# Designing a minibinder against D,D-heptose 1,7-bisphosphate phosphatase

The surface this binder covers on D,D-heptose 1,7-bisphosphate phosphatase is built around a tyrosine-rich strand. On one side lies a helix that presents a phenylalanine and histidines, and on the other a helix bearing lysines. Structures and binding effects alike are computational predictions here, with no experimental measurements behind them.

Target sequence: MNKAVFLDRDGVINQLIVNPLTQEVESPNNPSELVILPGVIEALKKILKADYLLFIISNQPSYAKGKTSLENLFAVHDKLHSVFVENGILFSEYYYCYHHPEGIIPEYSIKCDCRKPGQKNVIDAIKKYNLDVNKSWFVGDQDMDIEFGKIAGTKTILIENELSISKRGKTNPDYFAKNLPQAVDIILKNES

Starting binder, a helical chain of 64 residues: MFKELLEFLFEKLDYNEVYEFLKFLAKRMSKKEKKEFLKEYKEFYEENKSSAIPLYGKVKKIMK

Computed backbone of the complex, before any changes:
């Protein structure tokens, strides 16, 4: 069986954005807003060197909410993927959910089982890649990520990103970390 | 009919392998087939295949 590290994207891999008009904390809405957080590239290389498969599981509702275009969301991902490839980092899969039940775009304003904490994507990954969840990790910056990982049966690490304070404090993660580099040190120290 | 092909590819291949296979197919497809493929690809990912969504930007380019 294989072991995996599942990552949220925004606030773990790339910088969160503060919308200057609403003061809301958001994911990048276009590729010019995509900034990789310090030390992430080297942290991902360490995970791969330790024989973990890499996955992103991320809710990306900005199109459904009318904040940006689908083309912008595709371009943000394409830029991120290009950065990984240029640095020799190969993810097994990227699982994005573009749905939001309270969105304004009808085709994307649906209830689904792929939006975290819904389990569709992790179930698909476990089956496809023959994953041992007991040896696998979920790293995120929000309570919803910890809830998701606990339901899936992974070990959990909560990244204490300063821009996501309002989205955490109601769950009991296995570990806390200040950033992905520290989370990776925890993973490598606590392999079982 | 491309939906069954897409189901097979996304069941068996990782992100990079799917893209390389579709790139290979695109070289052998007519304009009409590429247009129909893009329609079916969008329908495919909207039916609950979220792993296909992140690849769509690149697929769209090779099917033009």
């Amino acid at each position: 069986m294989n072991k995996a590290v599942f990552l949220d994207r925004d606030g773990v891999i790339n910088q969160l954005i503060v919308n200057p008009l609403t003061q809301e904390v958001e994911s990048p809405n276009n590729p010019s807003e995509l900034v990789i957080l310090p030390g992430v590239i080297e942290a991902l290389k360490k995970i791969l060197k330790a024989d973990y498969l890499l996955f992103i599981i991320s809710n990306q509702p900005s199109y459904a909410k009318g904040k940006t275009s689908l083309e912008n969301l595709f371009a943000v991902h394409d830029k991120l993927h290009s950065v990984f490839v240029e640095n020799g980092i190969l993810f097994s899969e990227y699982y994005y959910c573009y749905h939001h039940p309270e969105g304004i775009i009808p085709e994307y304003s649906i209830k689904c089982d792929c939006r975290k904490p819904g389990q569709k994507n992790v179930i698909d990954a476990i089956k496809k890649y023959n994953l041992d969840v007991n040896k696998s990790w979920f790293v995120g910056d929000q309570d919803m990520d910890i809830e998701f990982g606990k339901i899936a049966g992974t070990k959990t690490i909560l990244i204490e990103n300063e821009l996501s304070i309002s989205k955490r404090g109601k769950t009991n993660p296995d570990y806390f970390a200040k950033n992905l580099p520290q989370a990776v040190d925890i993973i490598l120290k606590n392999e079982s | 009919m491309f939906k069954e092909l897409l189901e097979f590819l996304f069941e068996k291949l990782d992100y990079n392998e799917v893209y390389e296979f579709l790139k290979f197919l695109a070289k052998r497809m007519s304009k009409k087939e590429k247009k129909e493929f893009l329609k079916e690809y969008k329908e495919f990912y909207e039916e609950n295949k979220s792993s296909a969504i992140p690849l769509y930007g690149k697929v769209k380019k090779i099917m033009k």

In the starting model, the binder's first helix and the loop after it meet target Lys128 and Tyr129. Binder Tyr15, in the second helix, lies by the strand, and the fourth helix runs across target Phe74, His77 and Tyr94 to Tyr98. A script chooses the substitutions, and each candidate is made from the running best and compared with it.

## Candidate 1: P54S

Binder Pro54, in the fourth helix, rests against target His77, Tyr94 and Tyr96. The P54S variant is predicted to bind the target far better, and it becomes the running best.

Ser54 keeps those neighbours and adds hydrogen bonds, from its backbone to His77 and from its side chain to the backbone of Tyr94. Nearby, binder Ser50 now bonds to the backbone of target Tyr96, and binder Ser51 to target Glu93. Replacing the rigid proline ring with a small residue probably lets this stretch of helix settle against the strand.

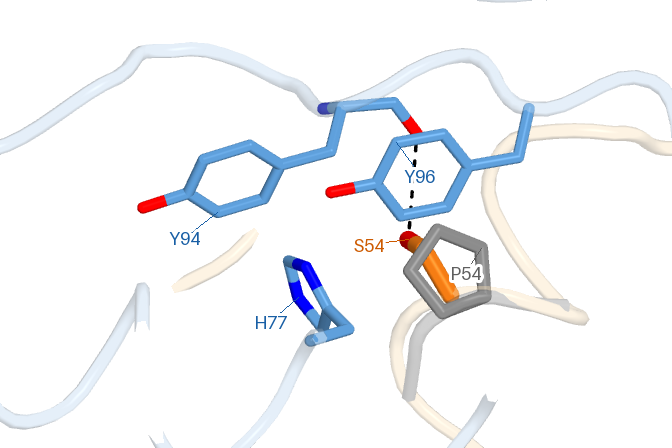
P54S beside target His77, Tyr94 and Tyr96, with the old side chain gray, the new one orange and target residues blue. Here and below, any dashes link polar atoms that lie close in one sampled model; the text goes by what most predictions agree on, which may be fewer bonds.

## Candidate 2: S50G

Ser50, in the binder loop before the fourth helix, hydrogen-bonds to target Asn121 and the Tyr96 backbone. With S50G, the modelled complex seems just as tightly bound, and the running best is unchanged.

Gly50 only grazes target Tyr95. Binder Asn48 also stops leaning on target Lys120, and binder Ser51 on Tyr95. The serine's hydrogen bonds appear dispensable, perhaps because water serves these polar groups about as well.

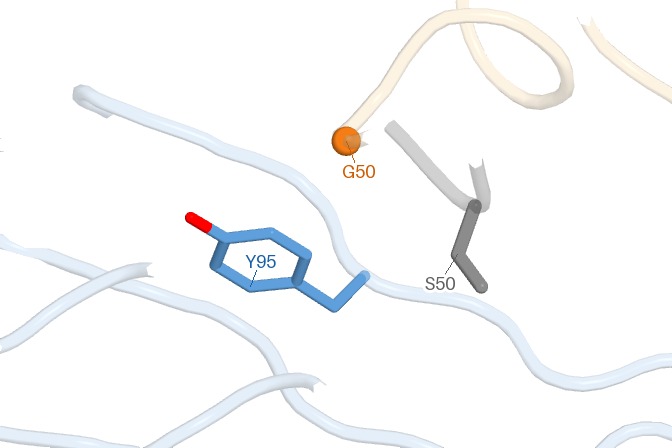
S50G near target Tyr95, with the old binder overlaid on the new pose.

## Candidate 3: Y45W/N48H/G57M/K58S

In the binder's third helix, Tyr45 brushes target Phe74 and Tyr108, while Asn48 lies against target Lys120 and bonds to it through the backbone. In the fourth, Gly57 skims target Phe74 and Asp78, and Lys58 rests on target His81. Once Y45W/N48H/G57M/K58S is made, the predicted interaction is undermined, so the set is dropped.

Trp45 and Met57 both reach Phe74, Met57 also meets Asp78, and Ser58 hydrogen-bonds to Asp78. But His48 has no lasting contact, and binder Ser50, Ser51 and Ser54 each lose some hold on the strand. The added bulk may lever the helix away, though no single substitution can be blamed.

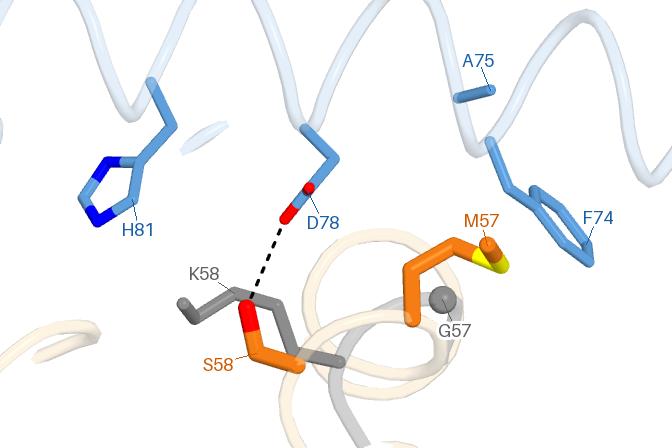
G57M and K58S with target Phe74, Ala75, Asp78 and His81.

## Candidate 4: E11F/L13Y/Y15F/S50V

Binder Glu11 grazes target Lys128, to which binder Leu13 makes a backbone hydrogen bond. Binder Tyr15 bonds to target His77, lies against His81 and Tyr94, and pairs backbone to backbone with Ser92. Binder Ser50 bonds to target Tyr96 and Asn121. E11F/L13Y/Y15F/S50V leaves the design a far weaker binder in the prediction, and it is set aside.

The model cannot place this variant reliably, so there are no new contacts to read. Phe15 lacks the hydroxyl that can bond to His77, which is one plausible cause among several.

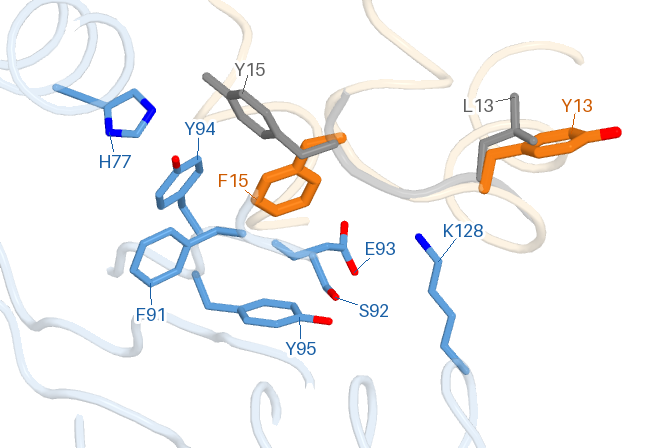
Y15F and L13Y overlaid on the earlier pose, near target His77, Phe91 to Tyr95 and Lys128.

## Candidate 5: E11P/L13A/S54A/Y56K

Binder Glu11 and Leu13 sit by target Lys128, Ser54 bonds to target His77 and Tyr94, and Tyr56 leans on target Phe74. For the E11P/L13A/S54A/Y56K variant, the computed affinity declines steeply, and nothing is carried forward.

No dependable binding mode emerges. Proline could disrupt the first helix, Ala13 removes hydrophobic bulk, Ala54 removes a hydroxyl, and Lys56 puts a charge where an aromatic ring meets Phe74. These effects cannot be separated here.

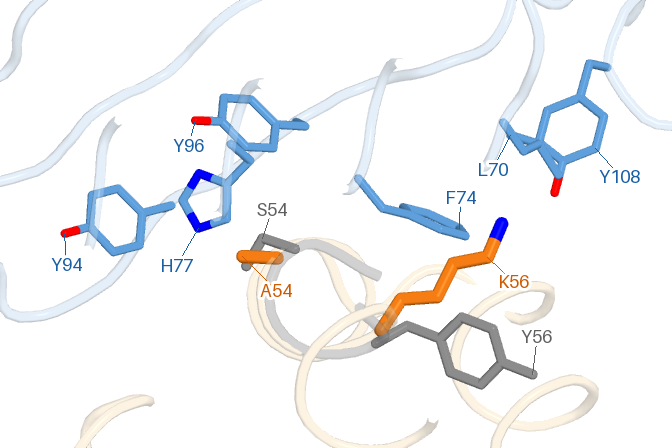
S54A and Y56K overlaid on the earlier pose, with target Leu70, Phe74, His77, Tyr94, Tyr96 and Tyr108.

## Candidate 6: K58R

Binder Lys58 lies along target His81. The K58R variant is expected to bind the target about equally, so the running best keeps its lysine.

Arg58 holds the same contact and adds a hydrogen bond to His81. Both side chains are long and positively charged, and an extra bond at the rim of the interface is probably worth little.

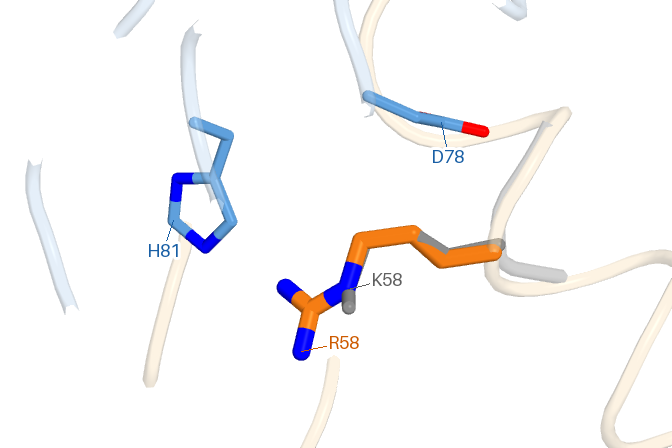
K58R beside target Asp78 and His81.

## Candidate 7: D14N

Asp14, in the loop between the binder's first two helices, sits against target Ser92 and Tyr129. With D14N, the predicted complex seems more loosely bound, and the aspartate stays.

Asn14 touches the same residues, but farther off, binder Asn48 loses its packing against target Lys120 and binder Ser50 its bond to target Tyr96. The local contacts do not explain the result. The negative charge may complement nearby target Lys128, or help the aspartate cap the start of the second helix.

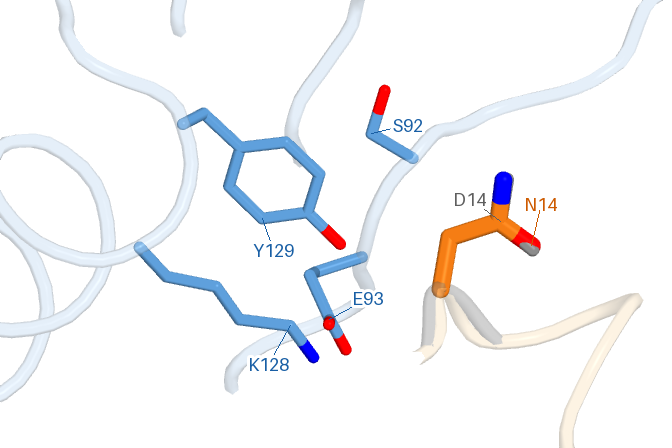
D14N with target Ser92, Glu93, Lys128 and Tyr129.

## Candidate 8: L13I

Binder Leu13, in the same loop, hydrogen-bonds to target Lys128 through its backbone. Once L13I is made, the modelled interaction is severely undermined, and the substitution is discarded.

The variant finds no well-defined place on the target, although isoleucine matches leucine in size and could offer the same backbone bond. I infer that leucine's particular shape supports this turn, and that branching next to the backbone disturbs it.

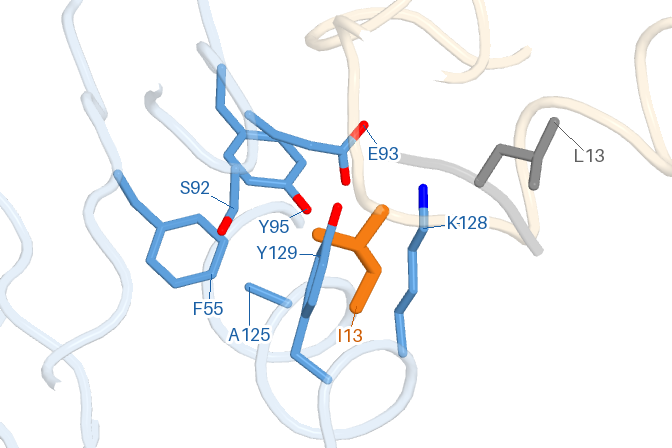
L13I overlaid on the earlier pose, among target Phe55, Ser92, Glu93, Tyr95, Ala125, Lys128 and Tyr129.

## Candidate 9: N48Y

Binder Asn48 touches target Lys120 and bonds to it through the backbone. N48Y leaves the design an equally good binder by prediction, and the running best stands.

Tyr48 makes no persistent contact. Binder Ser50 also loses its bonds to target Tyr96 and Asn121, and binder Ser51 its bond to target Glu93. That these can go at no clear cost suggests this polar edge carries little of the load.

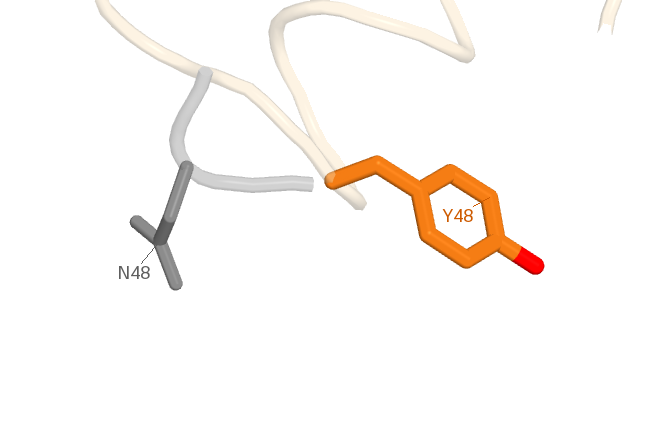
N48Y with the old binder overlaid on the new pose, and no target residue close enough to draw.

## Candidate 10: F10E

Phe10, in the binder's first helix, makes a backbone hydrogen bond to target Lys128. For the F10E variant, the predicted affinity falls sharply, so the phenylalanine is retained.

The model no longer settles on a trustworthy complex. Glutamate might seem a natural partner for lysine, but the existing bond does not use the side chain. The ring probably helps hold the binder's helices in place, and a carboxylate could also be repelled by target Glu93.

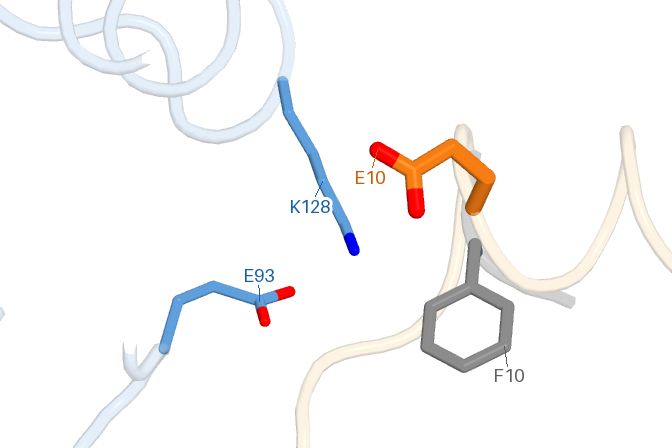
F10E with target Glu93 and Lys128.

## Candidate 11: S54Y

Binder Ser54 nestles among target His77, Tyr94 and Tyr96, bonding to His77 and the Tyr94 backbone. The S54Y variant is predicted to bind the target far worse, and serine remains.

Its position on the target becomes uncertain. The surrounding rings might invite another aromatic, but there is probably room only for a small residue where the helix comes so close to the strand.

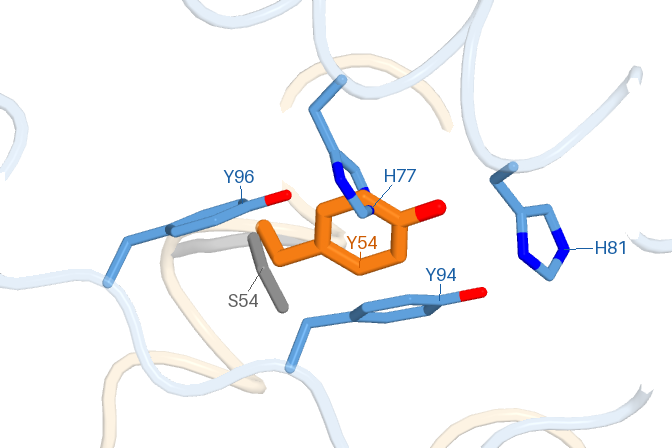
S54Y overlaid on the earlier pose, with target His77, His81, Tyr94 and Tyr96.

## Candidate 12: K12Y/Y15F/S50A/Y56R

Binder Lys12 brushes target Lys128, and Tyr15 engages target His77, His81, Ser92 and Tyr94. Binder Ser50 bonds to target Tyr96 and Asn121, and Tyr56 rests on target Phe74. With K12Y/Y15F/S50A/Y56R, the computed complex seems far more loosely bound, and the set is not kept.

There is no reliable arrangement to inspect. This candidate shares Y15F with candidate 4 and a positive charge at position 56 with candidate 5. Both are suspects, but neither is tested alone.

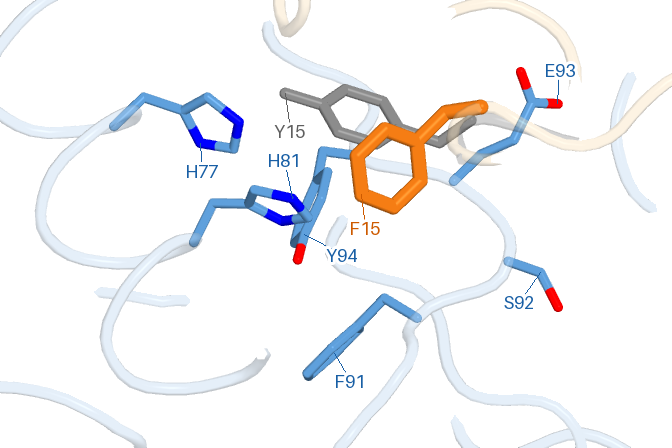
Y15F overlaid on the earlier pose, with target His77, His81 and Phe91 to Tyr94.

## Candidate 13: K61P

Lys61, late in the binder's fourth helix, makes only glancing contact with target Asp78. Once K61P is made, the predicted interaction is preserved as in the running best, which stays as it is.

Pro61 has no sustained contact with the target. Proline usually disrupts a helix, but this close to the chain's end any fraying probably spares the binding face.

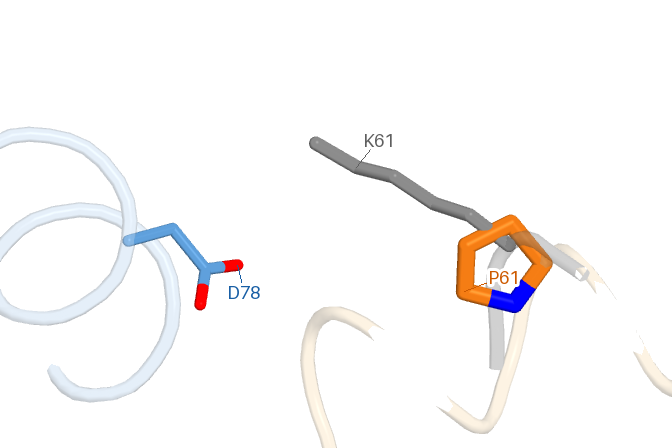
K61P near target Asp78.

## Candidate 14: L13F/Y45F/Y56L/K58H

Binder Leu13 bonds through its backbone to target Lys128, and Tyr45 skims target Phe74 and Tyr108. Binder Tyr56 and Lys58 lie against target Phe74 and His81, respectively. L13F/Y45F/Y56L/K58H leaves the design a much weaker predicted binder, and it goes no further.

Phe13 keeps the backbone bond, Phe45 still grazes Tyr108, and Leu56 still meets Phe74. His58 touches His81 and bonds to target Asp78, while binder Asn16 gains contact with target Leu90. These contacts do not account for the loss. Given L13I, I suspect position 13, although the other substitutions may contribute.

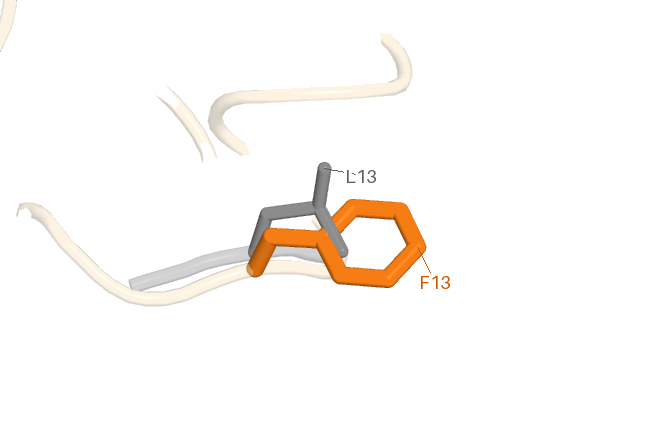
L13F, with no target residue near enough to draw.

## Candidate 15: N16G

Asn16, in the binder's second helix, hydrogen-bonds to the backbone of target Phe91. For the N16G variant, the modelled affinity declines, and asparagine is kept.

Gly16 makes no lasting contact, and binder Ser50 loses its bond to target Tyr96. The likely cost is the missing bond to Phe91, together with glycine's tendency to loosen a helix, here right beside binder Tyr15.

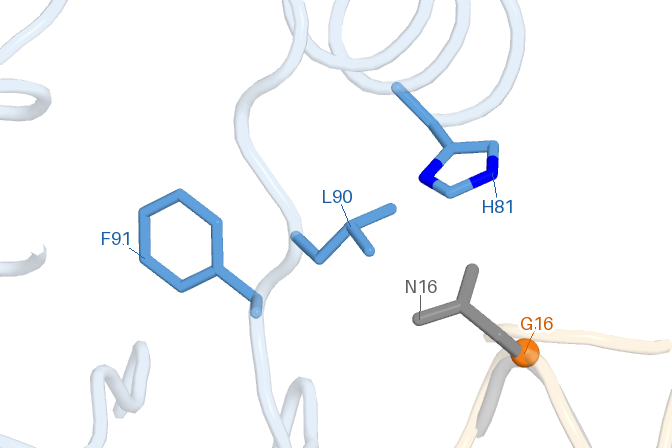
N16G with target His81, Leu90 and Phe91.

## Candidate 16: Y15W/N16F/N48E/K61E

Binder Tyr15 sits against target His77, His81, Ser92 and Tyr94, and Asn16 bonds to target Phe91. Binder Asn48 contacts target Lys120, and Lys61 brushes target Asp78. The Y15W/N16F/N48E/K61E variant is expected to bind the target far worse, and it is left behind.

The prediction gives no credible placement. Positions 48 and 61 have each tolerated a different substitution, so suspicion leans toward 15 and 16. Tryptophan and phenylalanine there add bulk and cannot reproduce the original side-chain hydrogen bonds.

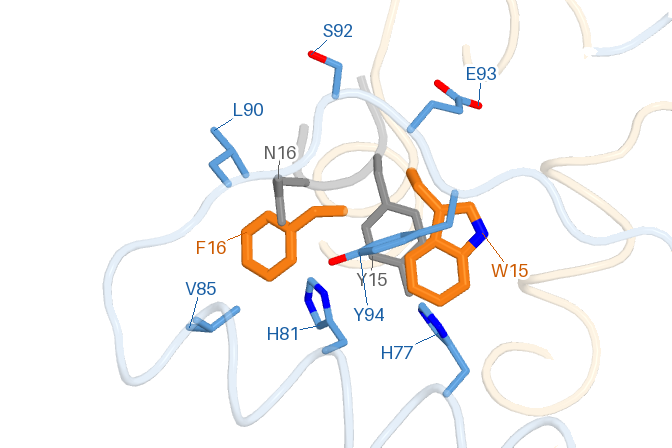
Y15W and N16F with target His77, His81, Val85, Leu90 and Ser92 to Tyr94.

## Candidate 17: E7K/S50G/S54A/K58R

Glu7, in the binder's first helix, has no regular contact with the target. Binder Ser50 bonds to target Tyr96 and Asn121, Ser54 bonds to target His77 and Tyr94, and Lys58 rests on target His81. With E7K/S50G/S54A/K58R, the predicted complex seems more tightly bound, and this becomes the running best.

Lys7 likewise stays clear of the target, Gly50 skims Tyr94 to Tyr96 and Asn121, and Arg58 bonds to His81. Ala54 fits against His77 and Tyr96 without serine's hydrogen bonds. Binder Asn48 loses its packing against target Lys120, and binder Ile53 its contact with target Phe74.

S50G and K58R were each neutral alone, so the gain may come from E7K, S54A or the combination. Alanine is small and favors helices, which suggests that fit matters more than the hydroxyl at position 54. It also makes S54A an unlikely sole cause of the loss in candidate 5.

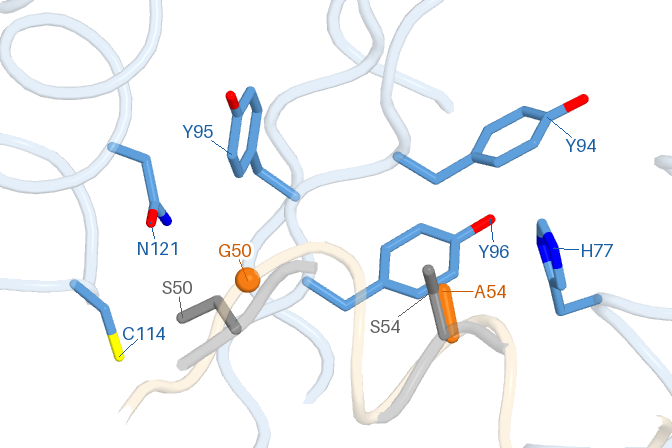
S54A and S50G with target His77, Tyr94, Tyr95, Tyr96, Cys114 and Asn121.

## Candidate 18: K27E

Lys27, in the binder's second helix, does not consistently touch the target. Once K27E is made, the computed interaction is essentially preserved, and the running best is unchanged.

Glu27 is also clear of the interface, which probably explains why reversing the charge matters so little.

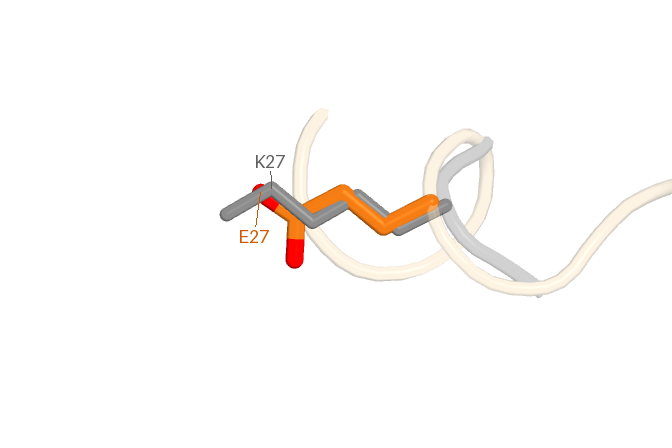
K27E, with no target residue close enough to show.

## What this target wants from a binder

The best design overall is candidate 17, which differs from the start by E7K/S50G/P54A/K58R. It is predicted to bind far better than the starting design, and its interface is modelled with confidence.

Final sequence: MFKELLKFLFEKLDYNEVYEFLKFLAKRMSKKEKKEFLKEYKEFYEENKGSAIALYGRVKKIMK

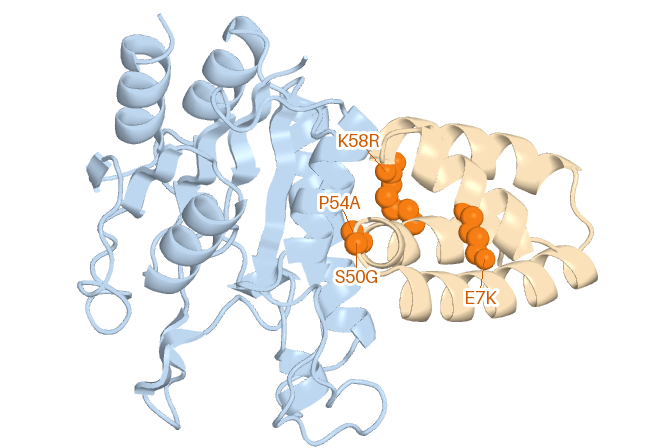
The final complex, with the target pale blue, the binder pale orange and side chains that differ from the start shown as orange spheres.

The predictions favor a small residue at binder position 54, against target His77 and Tyr96. Serine far outperforms proline, alanine serves in the best design, and tyrosine is strongly disfavored. Around it, the final binder sets Ile53 on target Tyr98, Tyr56 on target Phe74 and a long, basic Arg58 on target His81, where lysine does about as well. Binder Ser51 bonds to target Glu93 and Tyr94, and binder Lys49 lies against target His99 and Cys114.

They also favor leaving the junction of the binder's first two helices as it is. Single substitutions support an aromatic Phe10, the exact shape of Leu13, an acidic Asp14 and a hydrogen-bonding Asn16. Tyr15 is worth keeping for its contacts with target His77, His81, Ser92 and Tyr94, though it is only ever changed in combination, as is Tyr56.

Binder positions 27, 48, 50 and 61 each tolerate the substitution tried there alone. The things to avoid, by these predictions, are bulk or proline at 54, a negative charge at 10, loss of the charge at 14, glycine at 16, and even a conservative replacement of Leu13.